Engineer: The target is an aminoacyl-tRNA synthetase class I anticodon-binding domain-containing protein from Actinomycetota.

Target sequence: MVLLGEAPEMLAFLFTAGDAVVIEEDARATLKEGAADVLDAAIGALEPLEDFSAEPIQAALREAIVDGLGVKPRLAFGPLRVAVSGRRISPPLFESMEILGRESSLGRLRALRASL

Starting nanobody, numbered sequentially: EVQLVESGGGTVQPGGSLRLSCEVSGTNFRILIMGWDRQAPGKQRELVATILLSSFIAYADSVKGRFAISRDKDKNTVYLEMNNLKPEDTAVYYCDVFWRNDRTGERVSSWGQGTQVTVSS

Modelled complex:
Amino acid sequence: MVLLGEAPEMLAFLFTAGDAVVIEEDARATLKEGAADVLDAAIGALEPLEDFSAEPIQAALREAIVDGLGVKPRLAFGPLRVAVSGRRISPPLFESMEILGRESSLGRLRALRASL
Amino acid sequence: EVQLVESGGGTVQPGGSLRLSCEVSGTNFRILIMGWDRQAPGKQRELVATILLSSFIAYADSVKGRFAISRDKDKNTVYLEMNNLKPEDTAVYYCDVFWRNDRTGERVSSWGQGTQVTVSS
Repeated sequence: MVLLGEAPEMLAFLFTAGDAVVIEEDARATLKEGAADVLDAAIGALEPLEDFSAEPIQAALREAIVDGLGVKPRLAFGPLRVAVSGRRISPPLFESMEILGRESSLGRLRALRASL
Repeated sequence: EVQLVESGGGTVQPGGSLRLSCEVSGTNFRILIMGWDRQAPGKQRELVATILLSSFIAYADSVKGRFAISRDKDKNTVYLEMNNLKPEDTAVYYCDVFWRNDRTGERVSSWGQGTQVTVSS
């Protein structure tokens, strides 16, 4: 769609290879105790997910993290946003995952998880 | 497997307005991102505006406050309302979509043939 060098910075991660995503320091600093558990739950929920589109992704992640770990909804997805976009603020998470696809999304989650 | 048809271009005076439309048709596709690029003579193609399914929107700085992108999800159509047009806006405008092939899962970028916008004093 757009060339990487011409996309607004906020959208650049959608067109970057997963191993080239840079986690910003202020985004990494937001990761708290329990971020690893959130990432593990997300990976587990998304790996078997057949329909990798925004609504099924949201439902699976909410079930695994909000319901399964008891994390409040407003806090549940921060680690995932950091992993996927490298930023604190990004386009809608679940839509971004659908745009990236399963393999790229999981790779980014696993990369952040491994760094913790 | 998709076809993109841009329309709405033309010639206007500085300060004028135009509305571009792009209809996406085809089979076995799911649109992920829609947008508009432009290319002026002798210049590189540049992003003008992008809209995601969630209605998240990004604009080039040169058009903020003057251009508005929107979409009609039911018709797979994206629009660009261009107001307060300037000679610098003269370019061929391309509809640009990022889509997924429902049969293969492949993600593809496609663009139309373009529509000319000319802003002349």

Analyst: All structures and outcomes here are predictions, and none rests on a binding measurement.

Engineer: The first round makes F56Y and A58V in the binder's CDR2 loop. What happens?

Analyst: The pair is superior by the score and becomes the template, the best design so far. Y56 keeps the phenylalanine's contacts with target P91 and P92 but loses M10 and L11. V58 puts a larger hydrophobic group against target P8 and L11, which alanine already touches. Neither substitution can be credited separately.

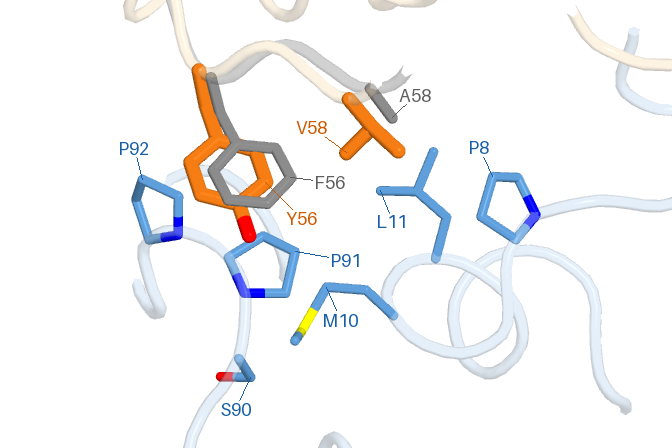
F56Y and A58V near target P8, M10, L11, P91 and P92, with old side chains gray, new ones orange and target residues blue. Only one of the repeated predictions is pictured each time, with dashes for its possible hydrogen bonds; the discussion ignores those that don't recur across predictions.

Engineer: What about L52I, also in CDR2?

Analyst: It gives a far poorer predicted binder, so the template stays. L52 lies against target E95 and I99, whereas the isoleucine version cannot be placed reliably. Branching closer to the backbone may fit badly here, but there are no dependable new contacts to support that inference.

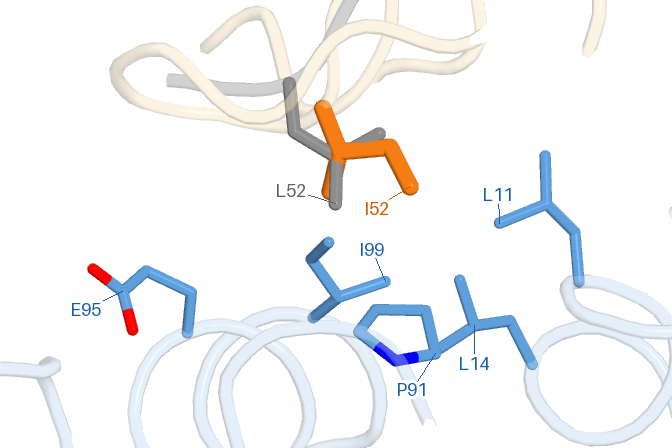
L52I near target L14, P91, E95 and I99.

Engineer: How do S54R and S55G fare in the same loop?

Analyst: They are far superior by the score, and both enter the template. S54 hydrogen-bonds to target E95. R54 retains the backbone bond, rests against E95 and adds a salt bridge to target E98, a natural match for this acidic helix. G55 grazes E95, where serine has no steady contact.

The binder also shifts. Its I33 and L52 reach target L14, and L52 meets target P91, while V58 leaves target P8 and R107 loses a bond to the target's E98 backbone. The new charge, glycine's flexibility or both could be responsible.

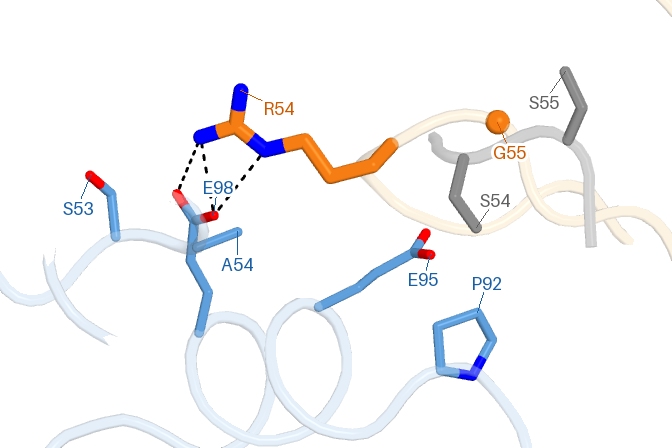
S54R and S55G near target P92, E95 and E98.

Engineer: And an arginine further along CDR2, Y56R?

Analyst: That design is far inferior by the score and is dropped. The tyrosine covers target M10, P91 and P92, while arginine leaves the binding arrangement uncertain. A flexible, charged side chain is probably a poor replacement for a ring on this nonpolar patch.

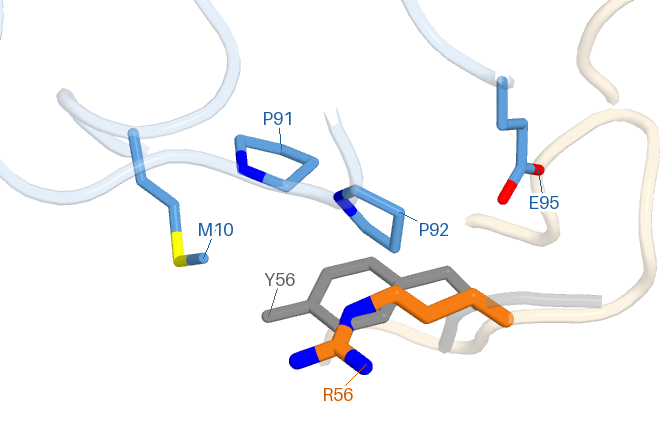
Y56R near target M10, P91 and P92.

Engineer: What comes of L32V in CDR1 together with S109D in CDR3?

Analyst: A much poorer predicted binder, so neither is kept. L32 sits against target I99, which the shorter valine only brushes. S109 touches target M1, but aspartate finds no lasting partner. Binder R107 also loses its hydrogen bond to the backbone of target I99. Both positions give up contact, so either could carry the cost.

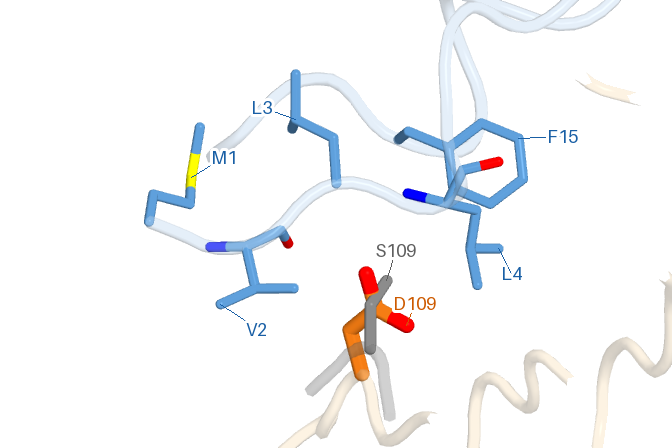
S109D near target M1, L3 and F15.

Engineer: What does S109R do by itself?

Analyst: It makes a better predicted binder and joins the template. The side chain trades target M1 for F15, and binder G55 gains a backbone hydrogen bond to target E95. Arginine's length and flat, charged tip suit an aromatic neighbor, which may explain the gain.

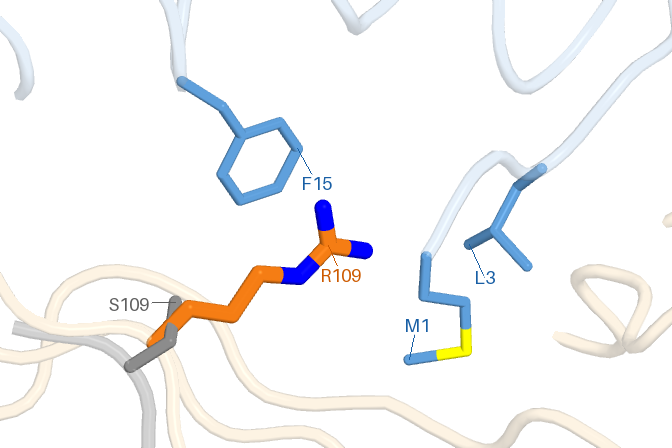
S109R near target M1, L3 and F15.

Engineer: Back in CDR2, how does Y56S compare?

Analyst: It is inferior by the score, and tyrosine stays. Serine hydrogen-bonds to target E95 but abandons P91 and P92. Meanwhile, target I99 loses binder L52 and picks up binder F98. The polar bond apparently cannot replace a ring lying over the prolines.

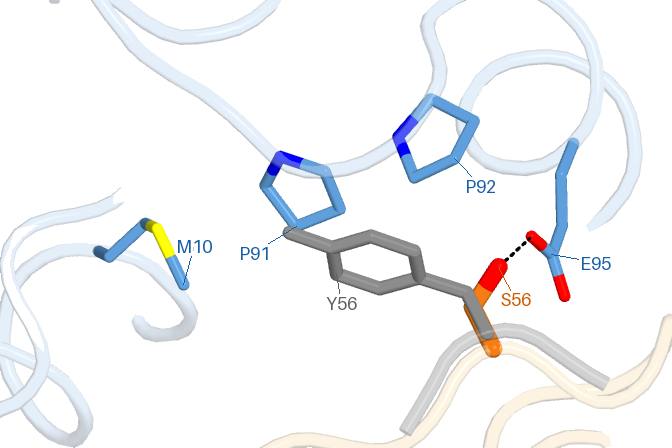
Y56S near target P91, P92 and E95.

Engineer: The next round pairs L52F with Y59S in CDR2. What is the result?

Analyst: Predicted binding is far poorer, leaving the template unchanged. F52 keeps leucine's contacts with target L14, P91, E95 and I99 and adds L11. S59 loses the tyrosine's faint touch on target A7. Binder R54 gains salt bridges to target E55 and E95, but I33 leaves target L14, and L53 stops nestling against target E98 and I99. The larger ring may displace its neighbors, though Y59S could contribute.

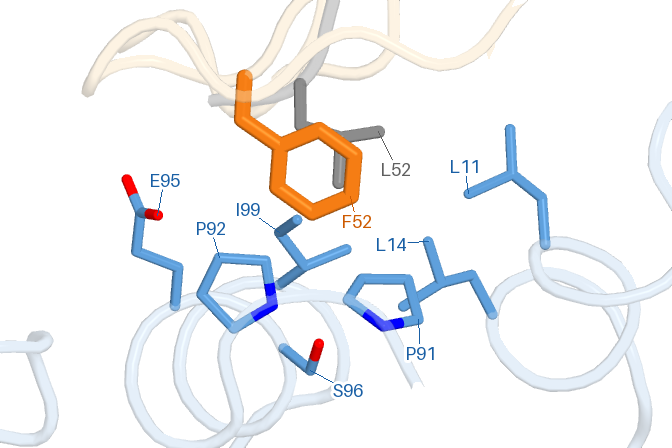
L52F among target L11, L14, P91, E95 and I99.

Engineer: What if L52I is combined with the neighboring L53F?

Analyst: The combination is far inferior by the score and is discarded. The binder shifts, with I52 retaining only target P91. L53 has a backbone bond to target E95 and lies against E98 and I99, whereas F53 merely rests on E95. Binder R54 and G55 lose their backbone bonds to E95 too, and new nonpolar contacts elsewhere seem not to compensate. The earlier round with L52I alone makes it a likely contributor.

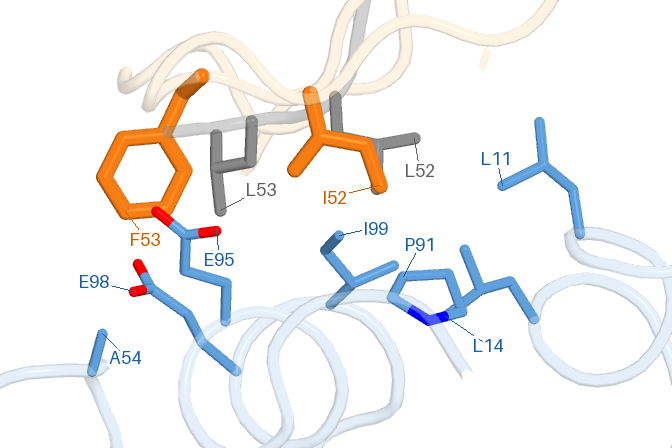
L52I and L53F near target L14, P91, E95, E98 and I99.

Engineer: How about L52Y with F98Y in CDR3?

Analyst: This is a poorer predicted binder, and the template holds. Y52 keeps leucine's partners, adds target P92 and hydrogen-bonds to target S96. Y98 keeps target F15 and adds I99, and binder R54 gains salt bridges. However, binder I33 loses target L14 and F15, and L53 loses target E98. As with phenylalanine, a ring at 52 may gain contacts at its neighbors' expense, although neither round isolates it.

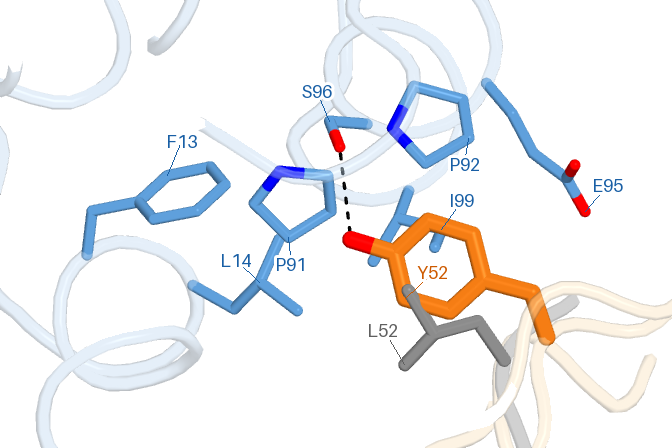
L52Y near target L14, P91, P92, S96 and I99.

Engineer: What follows from L53D and Y56F in CDR2?

Analyst: The design is inferior by the score, so neither carries forward. D53 preserves the backbone bond to target E95 but loses leucine's contacts with E98 and I99. F56 stays on the target prolines and adds M10. Binder L52 comes away from target L14 and P91, and G55 loses its bond to target E95. A short, negative side chain beside the target's glutamates is a plausible cause, but the missing tyrosine hydroxyl could also matter.

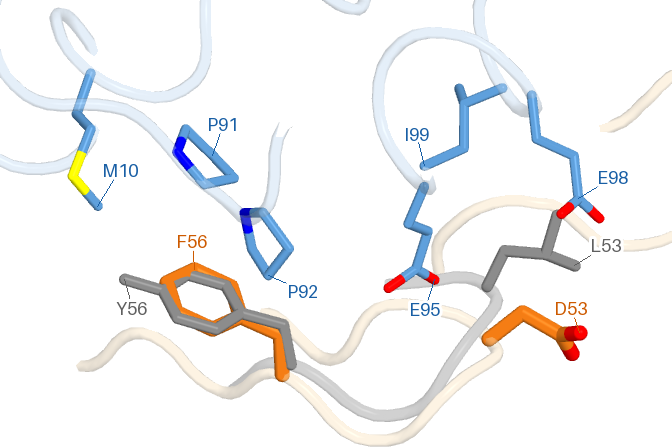
L53D and Y56F near target M10, P91, P92, E95 and E98.

Engineer: Suppose R54S restores the original serine, alongside F98M?

Analyst: That yields a poorer predicted binder, which is set aside. Serine hydrogen-bonds to target E95, but the salt bridge to E98 is gone. M98 touches target F15, as phenylalanine does. The binder moves, with L52 losing target L14 and P91, while R100 bonds to the backbone of target E98 and I99. This partly reverses the earlier shift, suggesting that R54 helps set the binder's position.

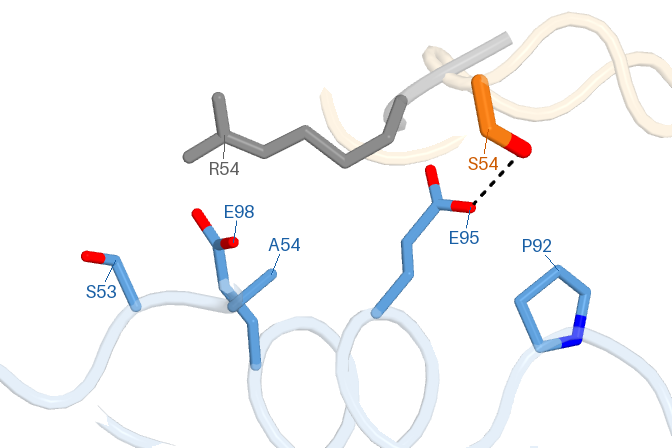
R54S near target P92, E95 and E98.

Engineer: What is the effect of L32I alone in CDR1?

Analyst: It is far inferior by the score, so leucine remains. Both side chains touch target I99, and that contact does not explain the drop. Elsewhere, target E95 loses its contact with binder L52 and its backbone bond with G55. Isoleucine, like valine, branches next to the backbone, which may disturb how the loops sit together.

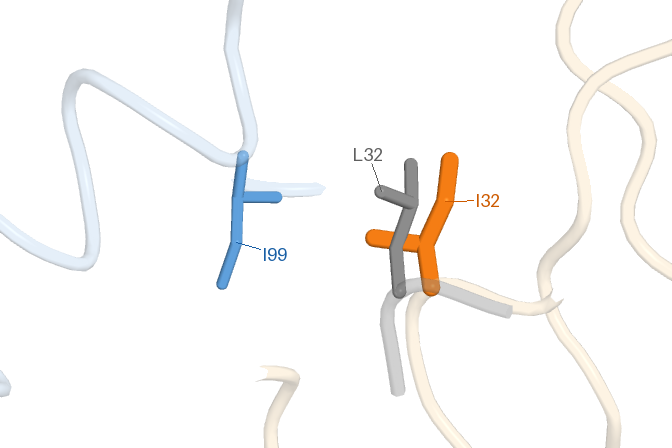
L32I beside target I99.

Engineer: And R54K with F98H?

Analyst: Together they make a much poorer predicted binder and are not retained. K54 keeps arginine's contacts with target E95, but its salt bridge goes to target E55 instead of E98. H98 still meets target F15. Binder I33 loses target L14 and F15, and L52 loses target E95, although R100 gains bonds to the target backbone. Lysine's different pairing or the more polar histidine beside a hydrophobic patch could be to blame.

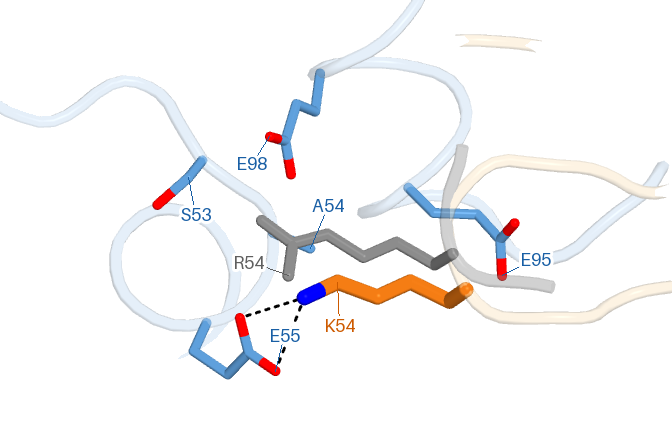
R54K near target E55, E95 and E98.

Engineer: How does L53F do when paired with D96E in CDR3?

Analyst: By the score it is inferior, and the template stands. F53 keeps leucine's contacts and also leans on target E95. E96 just reaches target F15, where aspartate has no stable partner. Binder F98 and R107 gain contacts, but L52 loses target P91 and G55 loses its bond to target E95. The extra bulk may unsettle CDR2, though the contacts give no clear explanation.

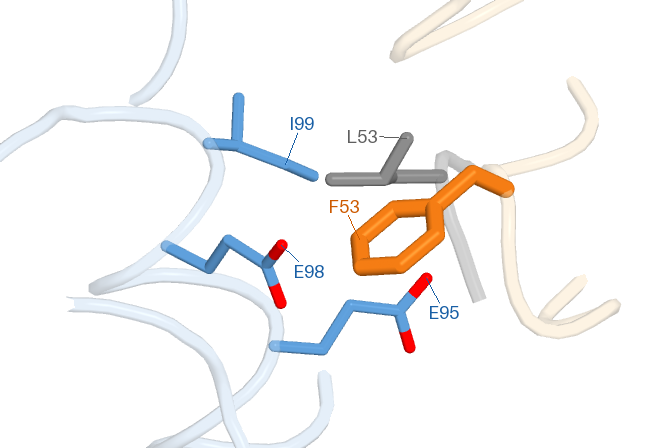
L53F near target E95, E98 and I99.

Engineer: What about L53I and Y56W in CDR2?

Analyst: They are about level by the score, so the template is kept. I53 still lies against target E98 and I99 but loses the backbone bond to E95. W56 covers target P91 and P92 as tyrosine does, adding M10 and its own backbone bond to E95. Both substitutions may be tolerated, or their effects may cancel.

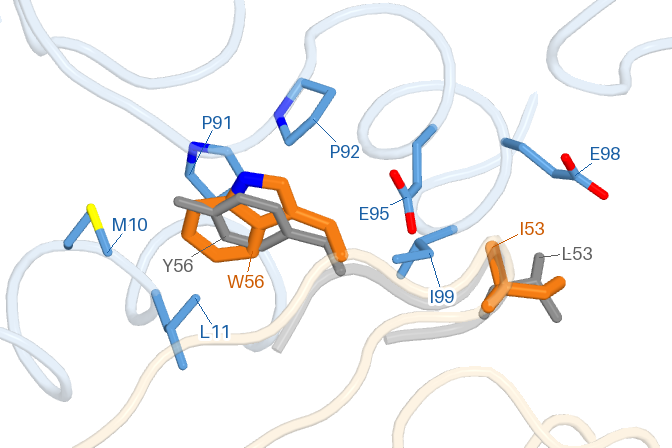
L53I and Y56W near target M10, P91, P92, E95 and I99.

Engineer: Which design is best overall?

Analyst: The one carrying S54R, S55G, F56Y, A58V and S109R. It is a far better predicted binder than the start, with a confidently modelled interface.

Final sequence: EVQLVESGGGTVQPGGSLRLSCEVSGTNFRILIMGWDRQAPGKQRELVATILLRGYIVYADSVKGRFAISRDKDKNTVYLEMNNLKPEDTAVYYCDVFWRNDRTGERVRSWGQGTQVTVSS

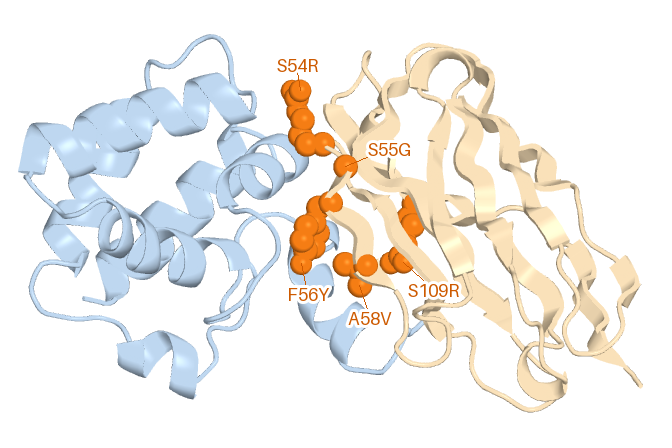
The whole final complex, with the target pale blue, the binder pale orange and side chains that differ from the start as orange spheres.

Engineer: What does this target want from a binder?

Analyst: The predictions favor a CDR2 that fits closely against the target helix bearing E95, E98 and I99. Binder L53, R54 and G55 make backbone hydrogen bonds to E95, and the arginine pairs with E98. Leucine is preferred at binder positions 32 and 52, which join I33 around target I99.

They also favor an aromatic ring at 56 over target P91 and P92, a small hydrophobic residue such as V58 by target A7, M10 and L11, and arginine at 109 joining F98 on target F15. Binder R107 adds bonds to the target backbone at I99 and L100.

The predictions argue against branching near the backbone at 32 or 52, and against serine or arginine at 56. Less certainly, since they appear only in paired substitutions, they disfavor rings at 52, aspartate or phenylalanine at 53, and replacing R54 or F98. Extra contacts at one position seem to offer little when neighboring residues lose theirs.